The target was a bacterial protein containing a UspA (universal stress protein A) domain. The site spanned a helix, the strands beside it and the C-terminal tail, and the binder was a helical miniprotein of 69 residues.

Target sequence: MIYRPKAGDFKNKPTPLDDRGGMSQEKILVPLGPDSRDLKAVHHALALAKRVKARVYLLFFRDASLKHGTPSLVEDACTEVIQTACEDGLQVSYHISESNYEDELLSVIESKHIDLIVMNHTETGLEKAIRRIIPLISCQVVQVRDKNDINFLS

Starting binder: SLARWERALDIRLTALGLDDVDRLRALVSADPEVAAKFEHYLRNGERSTTAEIDRLYQDIRALYVRLNQ

A model of the two together, with the target as the first chain:
């Protein structure tokens, strides 16, 4: 969200709002499958969060058939990106899941009150799961196909 | 809801690399009509229709393409 002065914001006075009243921070979820090699969704989410002061949640899925605690390649690739984002003052956190896609996605969306999901287009299994849950969620879902190529799934 | 359409605008502008308000103002300054629409949106976005938000994006995108040939 581009910061927009409103009549009340023009005077810069604090506005006591309930959570439904809209002072709440936007929350962006970036789900990443175990075979992910693509960081475009992560970079897009961070650029957007920097501008609209959103919080970013990175949800790393691990293959449950592998040995416990084995990091995926995308987790390793994101370590420096996360550290840099946090040093720049962005609110970024991550969670690691060995659960099935649909159950974990629904749980995180509800518990963290996710407003937007940003995902890569190269995630076939994860995309199928996302498309199956779209009728069950109210958050917006976008897919980053390339620079300047955003596909709105909802 | 209007929030989804405002978010869609931000997503689309971020994809163009226009995530900074000052960059956006510099870009739209090339067309006074688009600049006026942009400043009106900044001041009164809660009253914008979804069609107005979509048109604003299309106008900004057309300027971006034209000026970055």
């Amino acid at each position: 969200m581009i910061y927009r002065p409103k009549a009340g914001d023009f005077k810069n006075k604090p506005t006591p709002l309930d959570d439904r009243g809209g002072m709440s921070q936007e929350k962006i979820l970036v789900p990443l499958g175990p075979d992910s090699r693509d960081l475009k969704a992560v970079h897009h989410a961070l650029a957007l969060a920097k501008r609209v002061k959103a919080r970013v949640y990175l949800l790393f899925f691990r293959d449950a058939s592998l040995k416990h605690g084995t990091p995926s390649l995308v987790e390793d690739a994101c370590t420096e990106v996360i550290q840099t984002a946090c040093e720049d003052g962005l609110q970024v956190s991550y969670h690691i899941s060995e659960s099935n896609y649909e159950d974990e996605l629904l749980s995180v969306i509800e518990s963290k009150h996710i407003d937007l999901i940003v995902m890569n287009h190269t995630e076939t299994g994860l995309e199928k799961a996302i498309r199956r849950i779209i009728p069950l969620i109210s958050c917006q879902v976008v897919q980053v196909r390339d620079k300047n190529d955003i596909n709105f799934l909802s | 809801s209007l929030a989804r359409w405002e978010r869609a605008l931000d997503i689309r502008l971020t994809a163009l690399g226009l995530d900074d308000v000052d960059r956006l103002r510099a870009l739209v300054s090339a067309d006074p009509e688009v600049a006026a629409k942009f400043e009106h949106y900044l001041r009164n976005g809660e009253r914008s229709t979804t069609a107005e938000i979509d048109r604003l994006y299309q106008d900004i995108r057309a300027l971006y393409v034209r000026l970055n040939q």

At the start, the binder's first helix lay across target L48, L116, I150 and F152, with salt bridges to target E26 and R51. All structures and binding effects here came from computation, and none from measurement.

The first design combined R7I, L13F and F38L. Binder R7 had formed a salt bridge with target E26, hydrogen-bonded to Q140 and rested on L116, while L13 grazed target I2 and F38 lay against it. The result was a large predicted loss, with no reliable binding pose. Isoleucine cannot replace arginine's polar contacts, although the other mutations may have contributed.

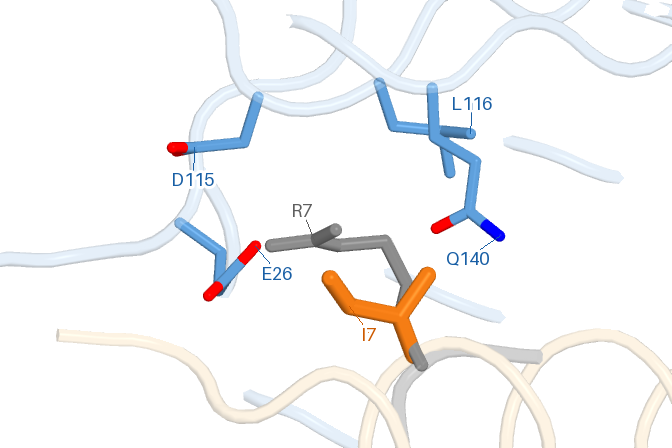
R7I overlaid on the starting pose near target E26, L116 and Q140, with the old side chain gray, the new one orange and target residues blue. Throughout, dashed lines are the polar contacts of just the one model drawn; the text counts only contacts that most of the models share.

R12D, A15L and L42G came next. Binder R12 had touched target F152, A15 had met I150 and the N148 backbone, and L42 had contacted target I2. The set was predicted to be very damaging, and no dependable pose emerged. Aspartate beside an aromatic ring, crowding at position 15 and a helix loosened by glycine were all plausible causes.

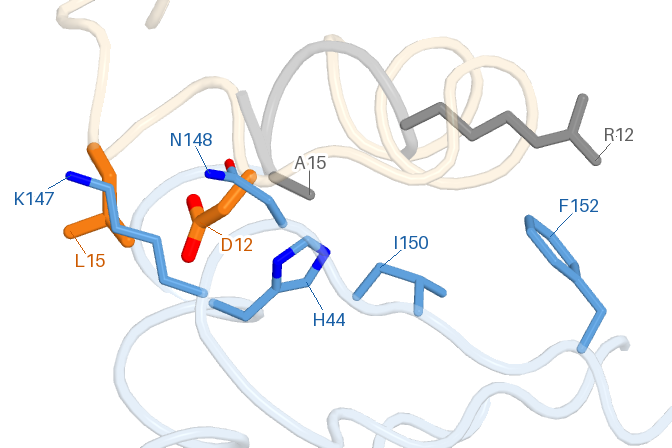
A15L and R12D overlaid on the starting pose near target N148, I150 and F152.

D10E lengthened a binder residue that had paired with target R51, touched V52 and hydrogen-bonded to the backbone of M1 and I2. It was predicted to be advantageous and became the working design. E10 kept R51 and V52 but released the target's N-terminus. The pose shifted, bringing binder S1 and L2 to target S24 and E26, while binder E6 lost its salt bridge to target R4. The longer side chain may have let the helix resettle without giving up R51.

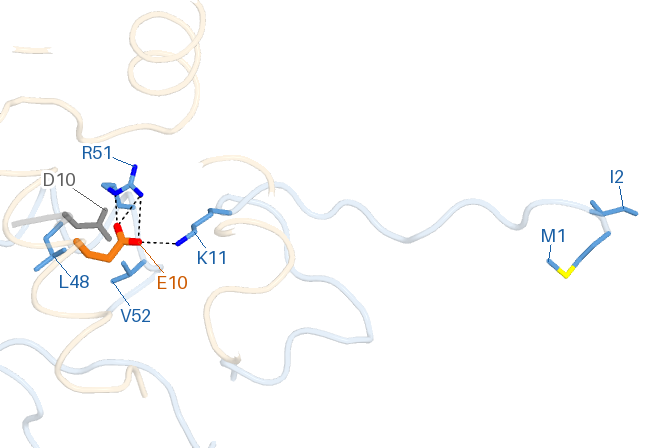
D10E with target M1, I2, R51 and V52.

I11A shortened the binder residue nestled among target L116, I150 and F152. A large predicted loss followed, and the binder could not be placed with confidence. The smaller side chain probably left that hydrophobic patch underfilled in this arrangement.

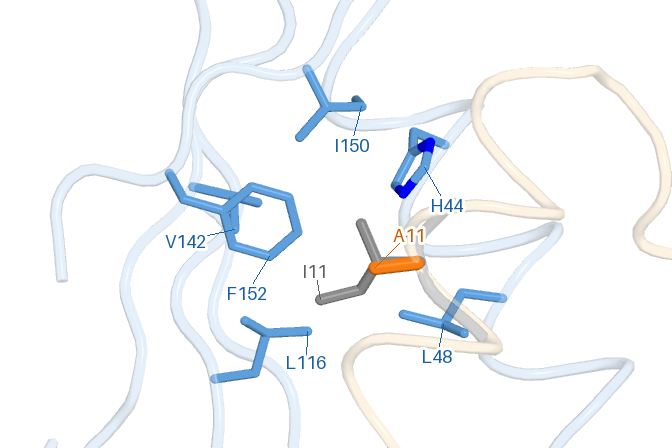
I11A overlaid on the working design's pose near target L116, I150 and F152.

I11N put an amide in place of the same isoleucine and its nonpolar contacts. This was predicted to be strongly damaging, again without a clear pose. Burying a polar group among hydrocarbons was probably costly.

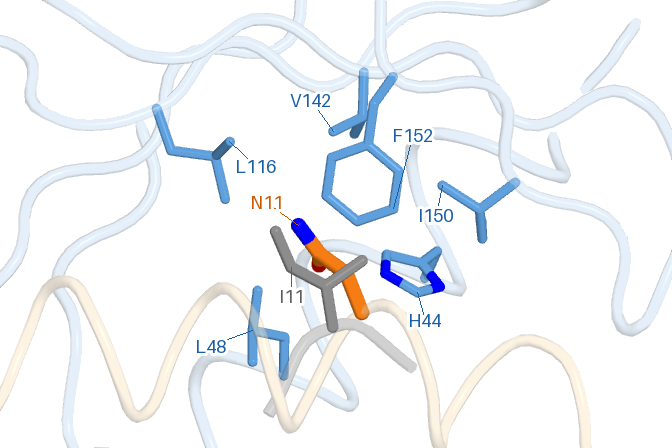
I11N overlaid on the working design's pose near target L116, I150 and F152.

I11A was then joined by Y41F and R61Q, at binder positions that had no stable contact with the target. The predicted loss was large and the pose unresolved, so these additions did not compensate for shortening I11.

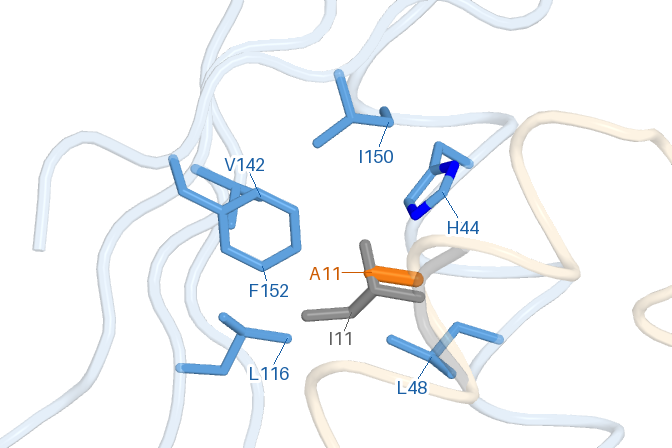
I11A overlaid on the working design's pose among target L48, L116, I150 and F152.

Another design combined I11A with R12M and H40D. Like I11, binder R12 had lain against target F152, whereas H40 had no lasting target contact. This brought a large predicted gain, and all three mutations entered the working design. A11 and M12 both touched F152, and the pose shifted so that binder R7 reached target D115 and L13 reached R51. Binder R4 traded its hydrogen bond to target S138 for one to Q140.

The fourth helix now lined the target's tail, with binder Y57 on I150 and F152. Methionine may have suited the aromatic ring better than arginine, and alanine may have allowed a closer approach. Since I11A alone had been a predicted loss, the gain depended on R12M, H40D or both, which were never separated.

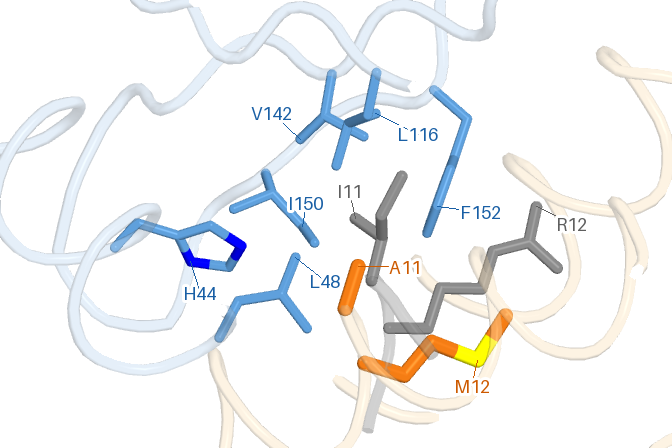
I11A and R12M with target L116, I150 and F152.

E6Q, E10D and R61Q were tried together. Binder E6 had no regular partner, E10 paired with target R51, and R61 hydrogen-bonded to target N148 and formed a salt bridge with D149. They were predicted to be tolerated, with no net change, and were not kept. D10 still touched R51 and V52 without the salt bridge, and Q61 only brushed the tail. Binder L13 left R51 as T14 gained a hydrogen bond to it. Neither salt bridge seemed essential in this pose.

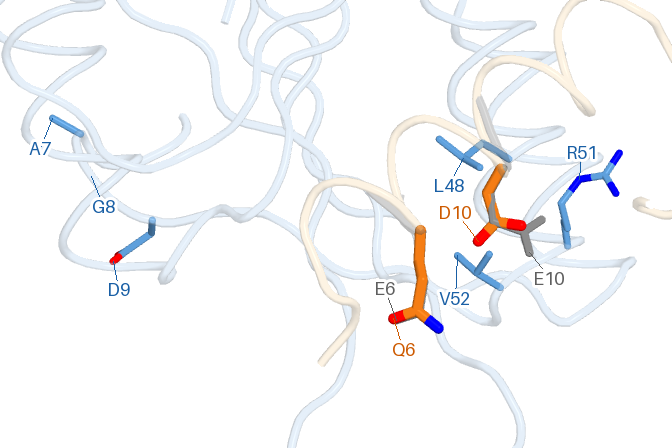
E10D and E6Q with target L48, R51 and V52 among the residues drawn.

D54Y replaced a binder aspartate that had hydrogen-bonded to target N151 and the F152 backbone. It was predicted to be highly damaging. The binder took a different pose, in which Y54 hydrogen-bonded to target H44 and lay among L48, L116, Q140, V142 and F152. The bulky ring probably did not fit along the tail, and its new contacts did not make up for the arrangement it displaced.

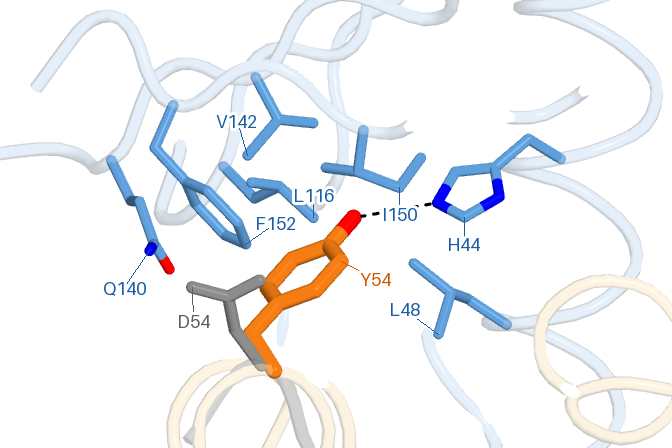
D54Y with target H44, L48, L116 and F152, the earlier binder overlaid on the variant's pose.

The next design carried S1R, E6K and R61N. Binder S1 had skimmed target S24, E26 and D115, E6 had been free, and R61 had held N148 and D149. There was neither a predicted gain nor a loss, and the working design stood. R1 bonded to the S24 backbone and formed a salt bridge with D115, but approached the like charge of target K27. N61 retained only N148. These effects may have cancelled, or each may have been small.

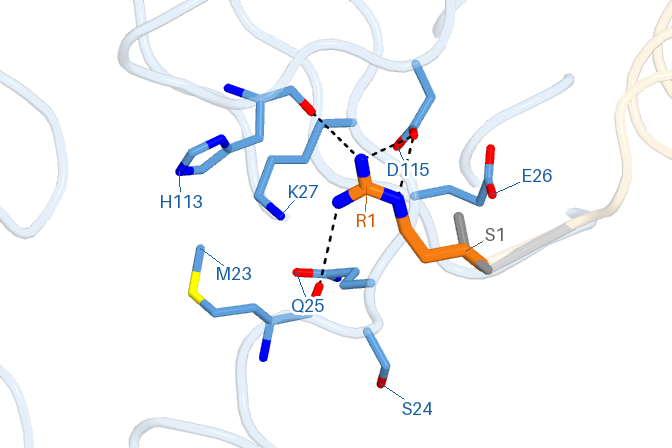
S1R with target S24, E26, K27 and D115.

D19E altered a binder loop residue whose backbone hydrogen-bonded to target R51. It was predicted to be tolerated, without benefit, and was set aside. E19 kept the bond, as expected for a contact that did not use the side chain.

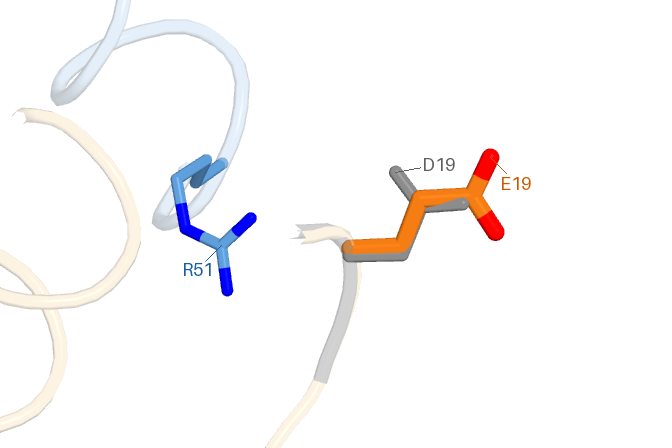
D19E with target R51.

A11I, L13R and L18M changed binder residues that touched target F152, R51 and, through the backbone, R51 again. Together they gave a large predicted loss and no trustworthy pose. Arginine at 13 may have repelled R51, and isoleucine at 11 may no longer have fitted after the shift.

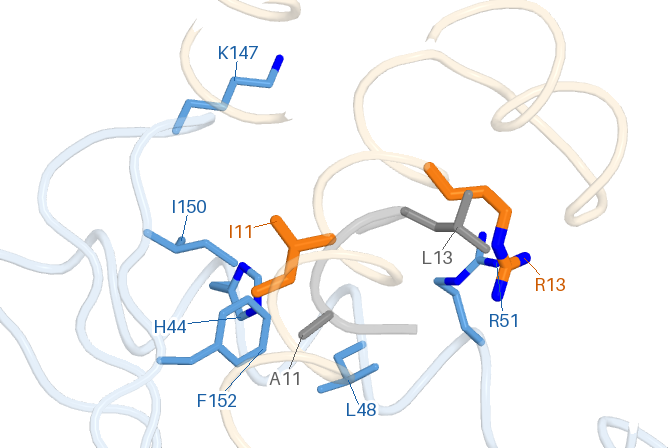
A11I and L13R overlaid on the working design's pose near target R51, I150 and F152.

E6F, A11G and Y57D followed. Binder E6 had no steady partner, A11 touched target F152, and Y57 covered I150 and F152 while hydrogen-bonding to the N148 backbone. The combination was predicted to be severely damaging and left the pose uncertain. Likely causes included putting a charge where the ring had covered nonpolar surface and weakening the first helix with glycine.

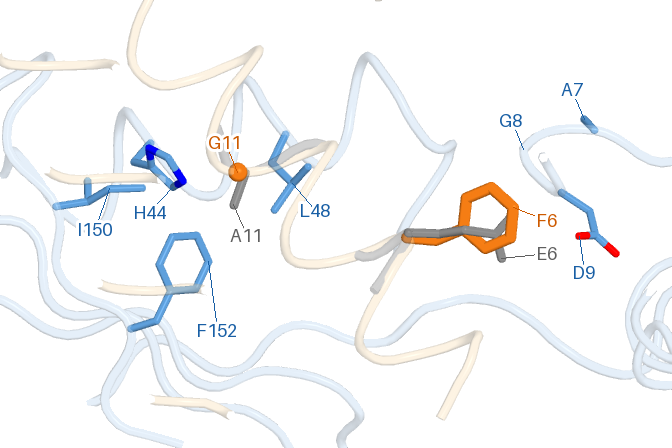
E6F and A11G overlaid on the working design's pose, with target L48, I150 and F152 among the residues drawn.

In the design with W5L, L18E and R61S, binder W5 had made no consistent target contact, L18 had bonded to target R51 through its backbone, and R61 had engaged N148 and D149. The predicted loss was large, with no settled pose. Because other replacements of R61 had been tolerated, W5L or L18E seemed more likely responsible, perhaps by disturbing the binder's own fold.

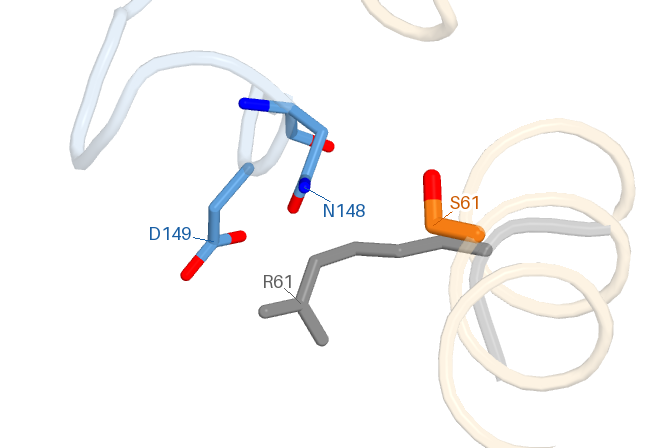
R61S overlaid on the working design's pose near target N148 and D149.

L13I, L18F and E46Y replaced the two binder leucines beside target R51 and a glutamate with no stable target contact. These were predicted to be very damaging, and no convincing pose was found. The contacts did not explain why, although every design that altered L13 or L18 was a predicted loss, always alongside other mutations.

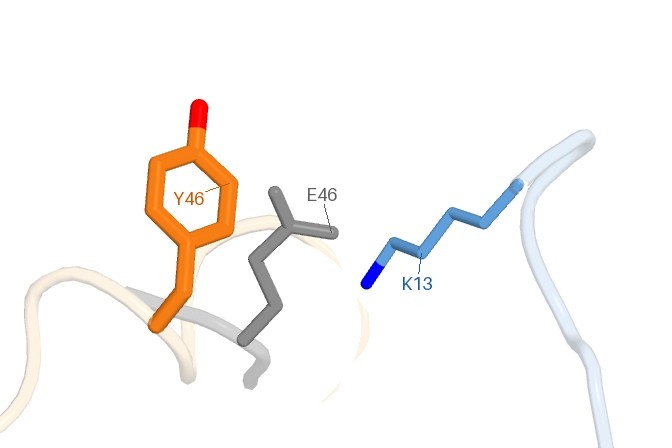
E46Y overlaid on the working design's pose near target K13.

R43L changed a residue in the binder's third helix that had no regular target contact. It was predicted to be tolerated, leaving binding about the same, and was not retained. The leucine also stayed clear of the target.

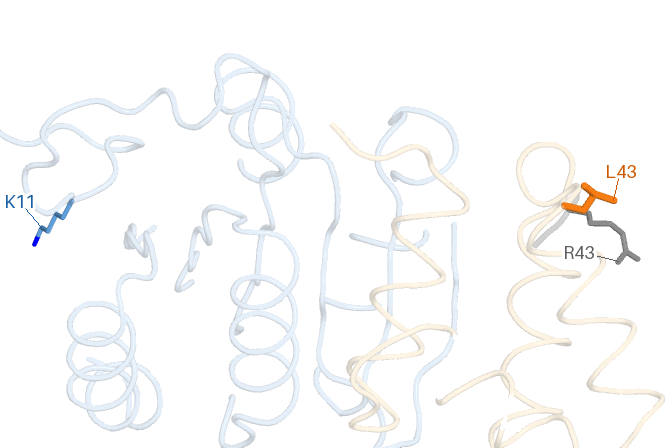
R43L with target K11.

N44Y enlarged the neighboring binder residue, which likewise had no steady partner. Predicted binding was essentially unchanged, and the working design remained. The tyrosine found no lasting contact, suggesting that this part of the helix lay outside the interface.

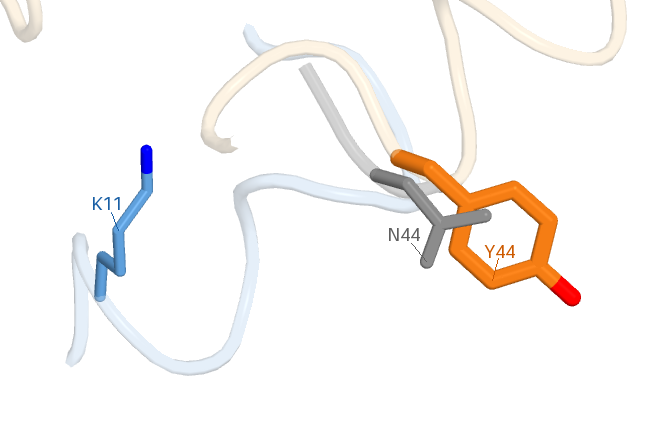
N44Y with target K11.

The best design overall carried D10E, I11A, R12M and H40D. It had a confidently modelled interface and represented a large predicted gain over the start.

Final binder: SLARWERALEAMLTALGLDDVDRLRALVSADPEVAAKFEDYLRNGERSTTAEIDRLYQDIRALYVRLNQ

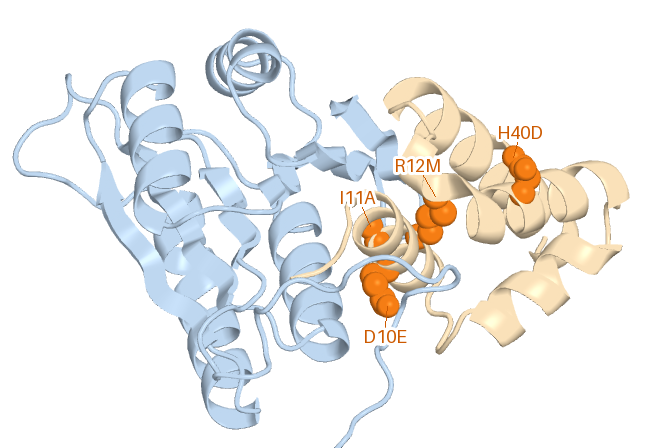
The final complex, with the target pale blue, the binder pale orange and the mutated side chains as orange spheres.

The predictions favored a binder that surrounded target F152 with nonpolar side chains, using A8, A11 and M12 from the first helix and T50, I53 and Y57 from the fourth. Binder A15 and Y57 covered target I150, and T14 rested on target H44, A47 and L48. The preferred size at position 11 depended on context: isoleucine in the earlier pose, alanine once M12 and D40 were present.

Around this core, the favored design had arginine at 7 for target E26 and Q140, an acid at 10 near R51, leucines at 13 and 18, and a small polar aspartate at 54 against the tail. Binder positions 1, 6, 19, 43, 44 and 61 accepted substitutions without predicted benefit. The predictions argued against a bulky ring at 54 and asparagine at 11. Less directly, since the mutations came in groups, they also disfavored acids facing F152, a positive charge at 13 beside R51 and glycine within the helices.